The starting design was a nanobody set against a largely helical face of the FAD assembly factor SdhE, from unclassified Gammaproteobacteria.

Target sequence: MQESRLRWLCRRGMKELDVVMTRYLDSCYAEADEADKKGFIALLEMPDPDLYSLLLGRKTCSNQNAEKVVRSIRDMARNG

Starting nanobody: EVQLQESGGGLVQAGGSLRLSCAASGSISSDYLRGWYRQAPGKQREVVAVILSSGRTKYVDSVKGRFTISRDNAKNTVYLQMNSLKPEDTAVYYCNVENLLNDSAYEWGKGTLVTVSS

Computed backbone of the complex, before any changes:
């Protein structure tokens, strides 16, 4: 149930974000520690332009948990 | 402990508008998700709209462009503005507070009935 709600929130209408957020949810979230789960949820809280800028590396986030998750998502995109 | 009370339901003609309110008694932290759900007779309760602590909103496709969720933090209240109502919008509407990290932090209102006549 909670993952079902999180999956719904991953769908933002911007395909680039939807794919990478959903991939993290499917591949990493269930096994993530609480800090990483909080980081992912913080990314779900962001407006699309802010999240997109973080994923492009155009800005950084003061939330260290969110920043760590951004790095994981970018790493997954490069390696996969 | 948080208690939620919905208001604003009623009978309205198709094409009409209603505004639902959900007042919370007690303190809600900024980390909670607030939302509106509905349950039509014989169907499962479904999400209608949510507003996250950041202000990000999301709607189920069937209400996009017609419904708007908003909040007033000073009054500890969320709203659902429902425009261009259709008979298929008829349902009991519930507001909800949940923490995405902690399943046990769910709170539900008692519901308010919205009936849309053709």
């Amino acid at each position: 149930m909670q993952e079902s709600r999180l999956r719904w929130l991953c769908r933002r209408g911007m395909k680039e974000l939807d794919v990478v957020m959903t991939r993290y949810l499917d591949s990493c979230y269930a096994e993530a520690d609480e800090a990483d789960k909080k980081g992912f949820i913080a990314l779900l809280e962001m407006p699309d332009p802010d999240l997109y800028s973080l994923l492009l590396g155009r800005k950084t986030c003061s939330n260290q948990n969110a920043e760590k998750v951004v790095r994981s998502i970018r790493d997954m995109a490069r390696n996969g | 402990e948080v208690q939620l009370q919905e208001s604003g339901g009623g009978l309205v003609q198709a094409g009409g508008s209603l505004r639902l309110s959900c007042a919370a008694s007690g303190s809600i932290s900024s980390d909670y998700l607030r939302g509106w759900y509905r349950q039509a007779p014989g169907k499962q309760r479904e999400v209608v709209a949510v507003i996250l602590s950041s202000g990000r909103t999301k709607y189920v496709d069937s209400v996009k462009g017609r419904f708007t969720i908003s909040r007033d933090n000073a009054k500890n209240t969320v709203y659902l503005q429902m425009n261009s109502l259709k008979p298929e919008d008829t349902a009991v509407y519930y507001c909800n507070v949940e923490n995405l990290l902690n399943d046990s932090a769910y709170e539900w209102g008692k519901g308010t009935l919205v009936t849309v006549s053709s």

Residues are numbered sequentially along each chain, not by an antibody scheme. The binder's CDR2 loop lay across target Trp8 and Glu45, with binder Arg56 and Lys58 hydrogen bonding to the target backbone. In CDR3, Glu98 formed a salt bridge with target Arg5, while Leu100 and Leu101 rested against target Ile41. All structures and binding changes here were computed, not measured. Each design was made from the best so far, called the parent.

The first design changed Tyr106 to Asp in CDR3, where the tyrosine had grazed target Met1. Predicted binding was essentially unchanged, and the edit was not kept. The aspartate found no steady partner, suggesting that neither residue contributed much in this setting.

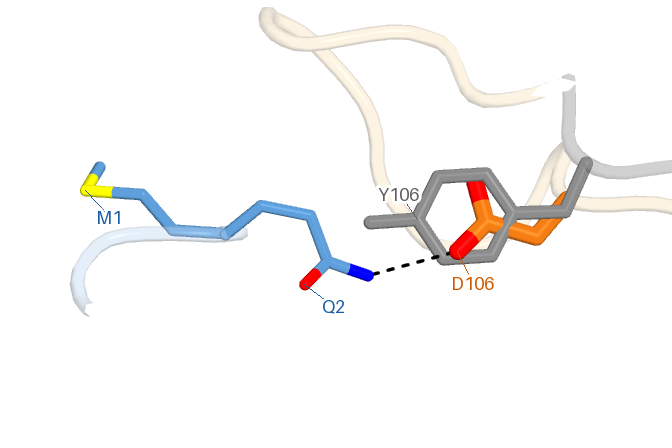
Tyr106 to Asp near target Met1 and Gln2, with the old side chain gray, the new one orange and target residues blue. The close-ups each come from a single predicted structure, whose polar contacts are dashed; the text goes by what most predictions agree on, which may be fewer bonds.

The second design paired Tyr106 to Asp with Ser53 to Arg in CDR2, where the serine had hydrogen bonded to target Glu45. The pair was predicted to boost binding, and this became the parent. Arg53 formed a salt bridge with that glutamate. Since Asp106 alone had made little difference, the new charge pairing was the likely cause.

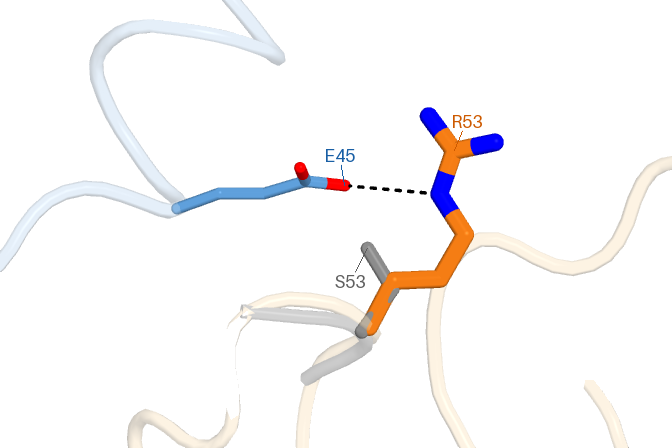
Ser53 to Arg beside target Glu45.

Arg56 to Lys altered a CDR2 residue that had hydrogen bonded to the backbone of target Leu9 and Leu44. The result was a predicted loss. Lysine touched target Glu45 and remained near the like charge of target Arg12, but made neither bond. Its single amino group probably could not span the sites that arginine's broad guanidinium reached.

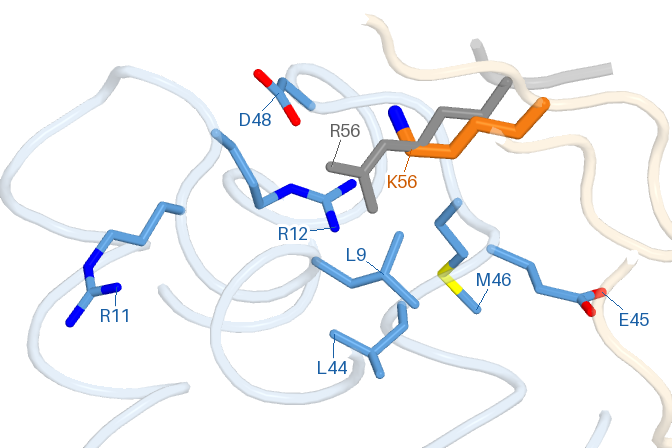
Arg56 to Lys among target Leu9, Arg12, Leu44 and Glu45.

Next came Arg53 to Tyr, Tyr59 to Ser and Asp103 to Tyr. The old residues had, respectively, paired with target Glu45, brushed target Trp8 and touched target Gln2. This design was inferior by the score. Tyr103 added contact with target Leu6 and Ser59 stayed peripheral, but Tyr53 hardly reached the glutamate. Losing the salt bridge plausibly hurt, though no edit was isolated.

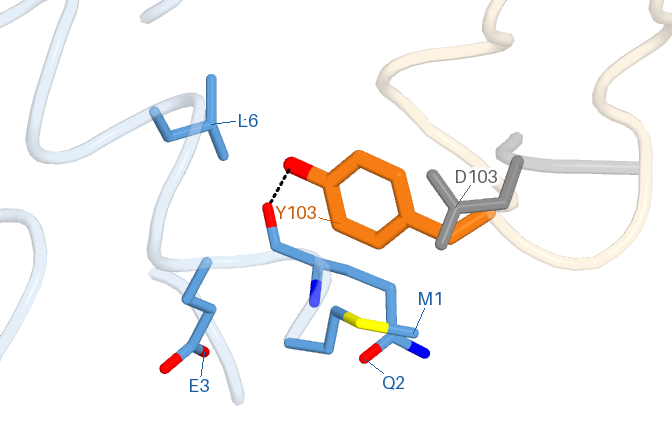
Asp103 to Tyr near target Gln2 and Leu6.

In CDR1, Asp31 to Phe replaced a residue with no steady target contact. Predicted binding held level, so the parent stayed. The ring settled against target Lys38 and Ile41, but this extra contact apparently offered no net benefit.

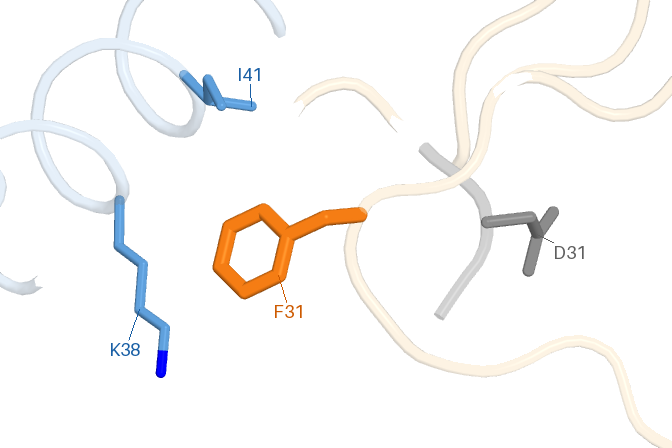
Asp31 to Phe by target Lys38 and Ile41, with the old binder laid onto the new pose.

Ser54 to Leu and Tyr59 to Phe were combined in CDR2, where the serine had bonded to the backbone of target Glu45 and the tyrosine had skimmed target Trp8. The design scored about even with the parent and was set aside. Leu54 still touched the glutamate without the hydrogen bond, while binder Arg56 gained contacts, perhaps in compensation.

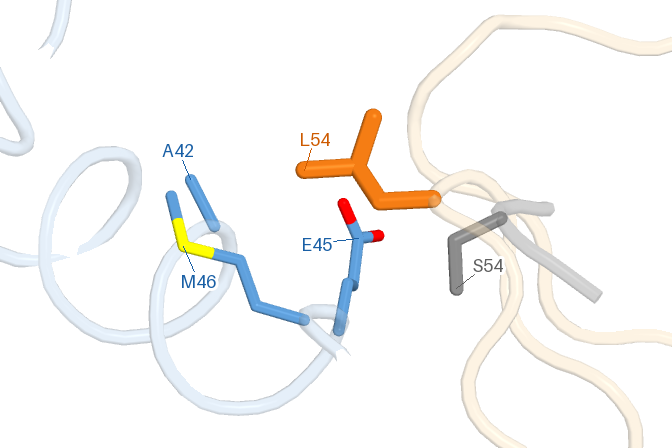
Ser54 to Leu beside target Ala42, Glu45 and Met46.

Another design joined Tyr59 to Arg, Leu101 to Gln and Asp103 to Tyr. Leu101 had lain against target Lys37, Lys38 and Ile41, with Tyr59 near target Trp8 and Asp103 on target Gln2. A large predicted loss followed. Gln101 kept the same neighbors, Arg59 remained marginal and Tyr103 reached target Leu6. The contacts did not readily explain the drop, although a polar amide may have suited leucine's patch poorly.

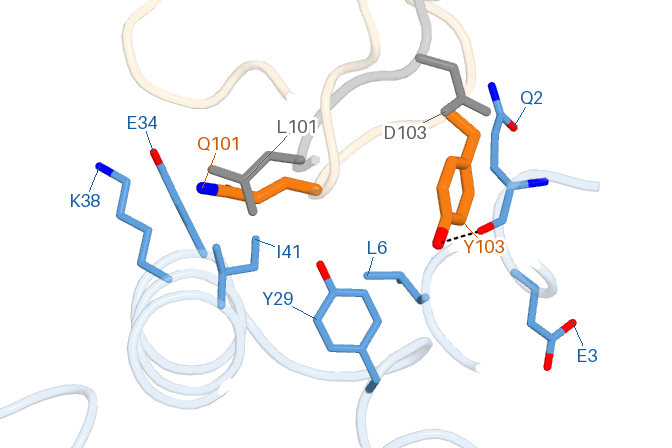
Leu101 to Gln and Asp103 to Tyr near target Gln2, Leu6, Lys38 and Ile41.

Asp31 to Phe returned alongside Ala105 to Pro in CDR3; neither old residue had steadily touched the target. There was no appreciable predicted change, and neither edit was retained. Phe31 again met target Lys38 and Ile41, while Pro105 found no partner, suggesting that both positions were tolerant.

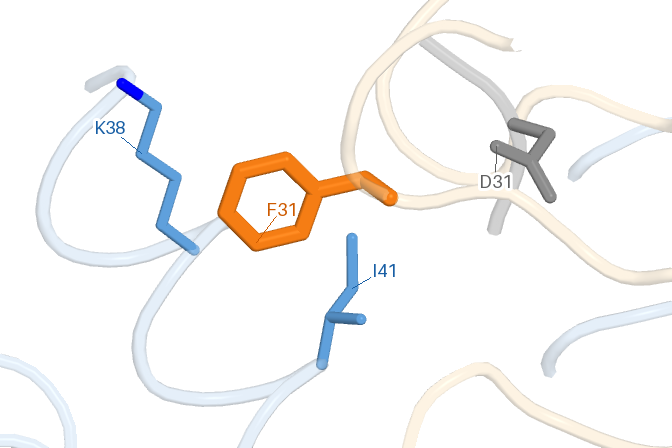
Asp31 to Phe near target Lys38 and Ile41, with the old binder superimposed on the new pose.

Glu98 to Ala shortened the CDR3 side chain that had formed a salt bridge with target Arg5. It brought a predicted gain and gave the new parent. Ala98 still touched the arginine, which now also met binder Leu100 and hydrogen bonded to binder Asn96, while binder Asp106 bonded to target Gln2. The smaller residue probably let its neighbors make interactions worth more than the bridge.

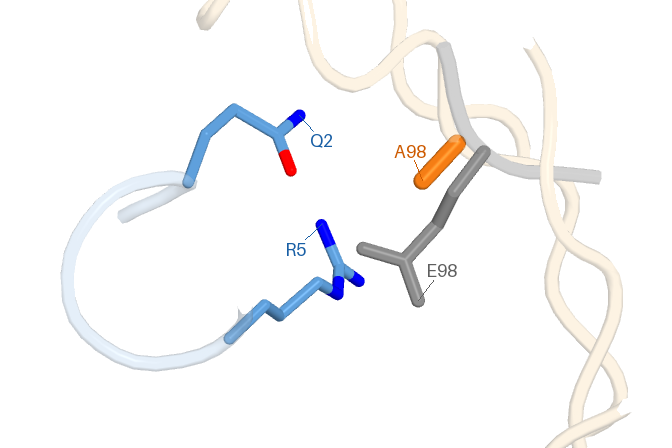
Glu98 to Ala beside target Gln2 and Arg5.

Asp31 to Trp, Leu100 to Tyr and Leu101 to Asp came next. Asp31 had grazed target Lys38, and the leucines had together covered target Arg5, Leu6, Lys37, Lys38 and Ile41. The combination was predicted to diminish binding. Trp31 made no lasting contact, Tyr100 lay against target Lys38 and Ile41, and Asp101 sat near target Glu34. Lost nonpolar contact and repulsion between the acids may both have contributed.

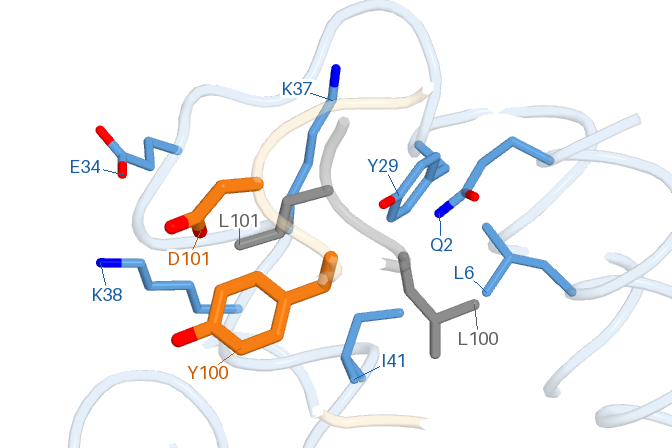
Leu100 to Tyr and Leu101 to Asp among target Leu6, Glu34, Lys38 and Ile41.

The following design combined Arg53 to Asn, Lys58 to Ile and Asn102 to Ser. Arg53 had paired with target Glu45, Lys58 had bonded to the backbone of target Trp8 and Arg11, and Asn102's backbone had bonded to target Gln2. It was far inferior by the score. Ser102 preserved its bond, but Asn53 offered only a backbone hydrogen bond, and Ile58 merely leaned on target Trp8 and Leu9. The lost salt bridge and lysine bonds were the likely costs.

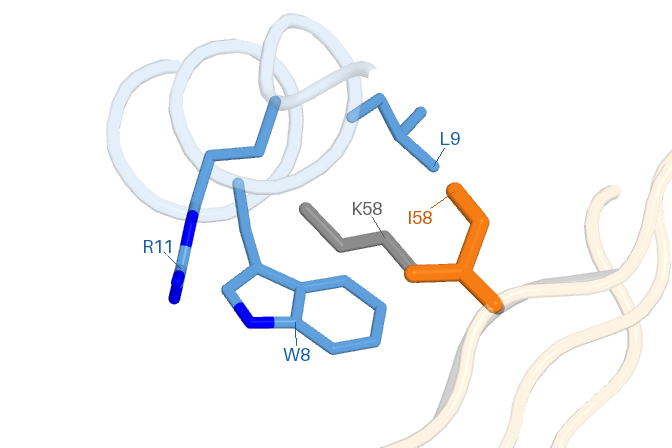
Lys58 to Ile beside target Trp8, Leu9 and Arg11.

Val50 to Trp, at a CDR2 position touching target Trp8, accompanied Leu101 to Gln, at the patch of target Lys37, Lys38 and Ile41. The predicted loss was large. Trp50 spread onto target Arg5 and Leu9, and Gln101 bonded to target Glu34, but binder Lys58 lost its bond to target Trp8. Crowding by the indole, removal of the leucine, or both could have been responsible.

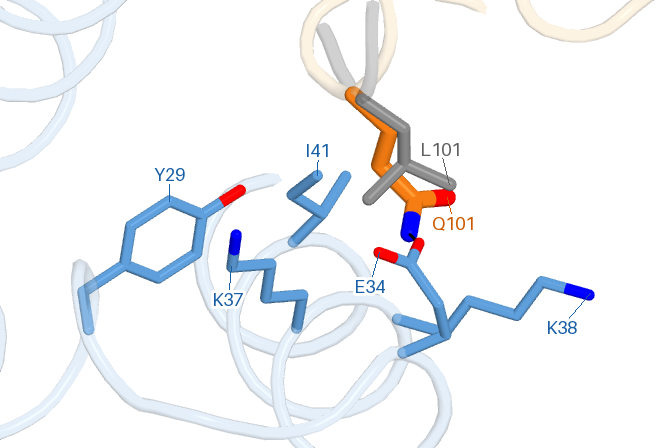
Leu101 to Gln near target Glu34, Lys37, Lys38 and Ile41.

Leu33 to Asp in CDR1 was then combined with Ser54 to Leu and Asn102 to Gln. Leu33 had lacked a steady contact, whereas Ser54 had bonded to target Glu45 and Asn102 to target Gln2. Superior by the score, this design became the parent. Leu54 lay against target Ala42, Glu45 and Met46, and binder Arg56 made further backbone bonds. These gains may have outweighed placing Asp33 near the like charge of target Glu45 and loosening contact at position 102. No single edit could be credited, especially as Leu54 had earlier appeared in a neutral pair.

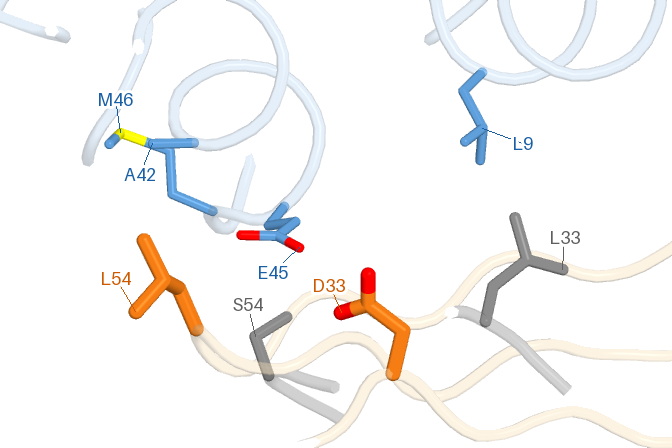
Ser54 to Leu and Leu33 to Asp by target Leu9, Ala42, Glu45 and Met46.

Asp106 to Glu lengthened a side chain that by now formed a salt bridge with target Arg5. It was predicted to diminish binding sharply. The bridge survived, but the backbones of binder Asn99 and Leu101 lost their bonds to target Arg5 and Gln2, respectively. Accommodating the extra methylene may have displaced CDR3.

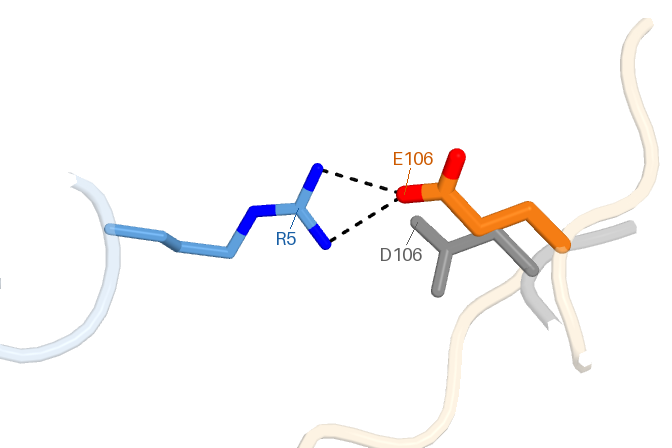
Asp106 to Glu beside target Arg5.

Ile28 to Leu, at a CDR1 position without steady contact, came with two reversions, Asp33 to Leu and Leu54 to Ser. Asp33 had touched target Glu45, and Leu54 had covered target Ala42, Glu45 and Met46. Together they produced a large predicted loss. Leu33 met target Arg5 and Ser54 regained its hydrogen bond, but the wider contact at position 54 vanished and binder Arg56 lost interactions. As Leu28 stayed off the interface, one or both reversions probably mattered most.

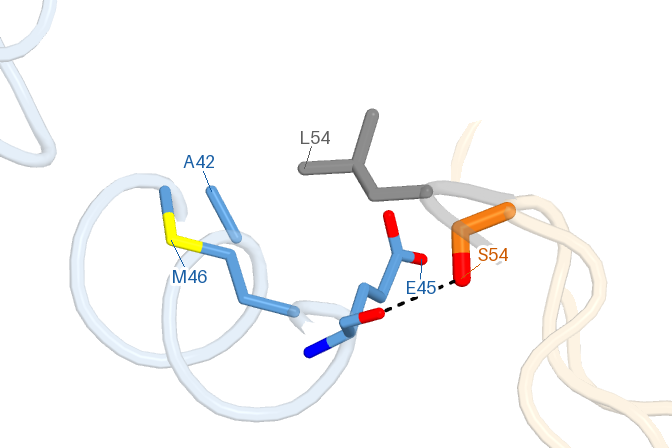
Leu54 to Ser near target Ala42, Glu45 and Met46.

Leu52 to Tyr, Arg56 to Glu and Asp106 to Tyr were made together. Leu52 had touched target Leu9 and Glu45, Arg56 had bonded to the backbone of target Leu9, Arg11 and Leu44, and Asp106 had paired with target Arg5. The design was greatly inferior by the score. It could not be placed reliably on the target, so its contacts were unknown. Glutamate's inability to donate arginine's hydrogen bonds was one possible cause.

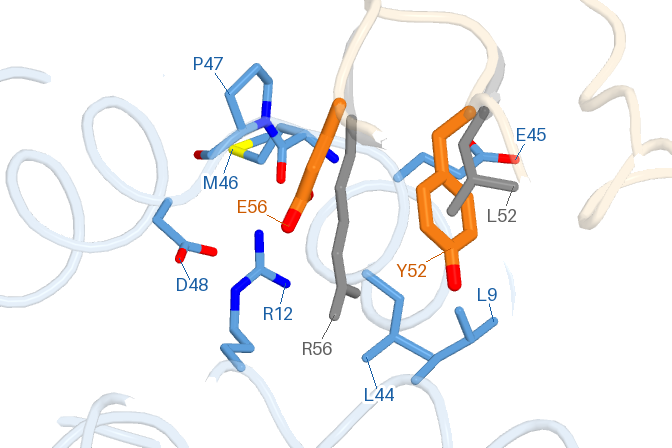
Arg56 to Glu and Leu52 to Tyr near target Leu9, Arg12, Leu44 and Glu45, with the variant laid onto the earlier design's pose.

The best design overall carried Leu33 to Asp, Ser53 to Arg, Ser54 to Leu, Glu98 to Ala, Asn102 to Gln and Tyr106 to Asp. It was far superior to the start by the score, and its interface was confidently predicted.

Final nanobody: EVQLQESGGGLVQAGGSLRLSCAASGSISSDYDRGWYRQAPGKQREVVAVILRLGRTKYVDSVKGRFTISRDNAKNTVYLQMNSLKPEDTAVYYCNVANLLQDSADEWGKGTLVTVSS

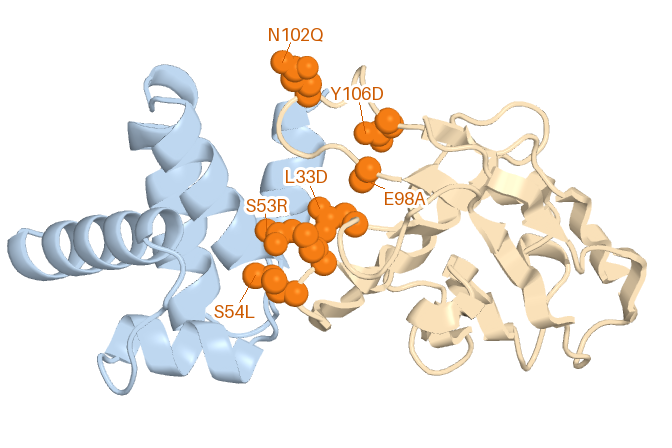
The whole final complex, with the target pale blue, the binder pale orange and side chains that differ from the start as orange spheres.

Against this target, the predictions favored a binder anchored by CDR2, with Arg53 pairing with target Glu45, and Arg56 and Lys58 donating hydrogen bonds to the target backbone. They also favored nonpolar Leu54 against target Ala42 and Met46, in company with binder Asp33. In CDR3, they preferred a small residue at 98, leucines at 100 and 101 around target Ile41, and the short acid Asp106 opposite target Arg5. They argued against even conservative swaps to Lys56 or Glu106, and against combinations containing bulky Trp50 or Tyr103 or a polar residue at 101. Added contact alone, as with binder Phe31, brought no predicted gain.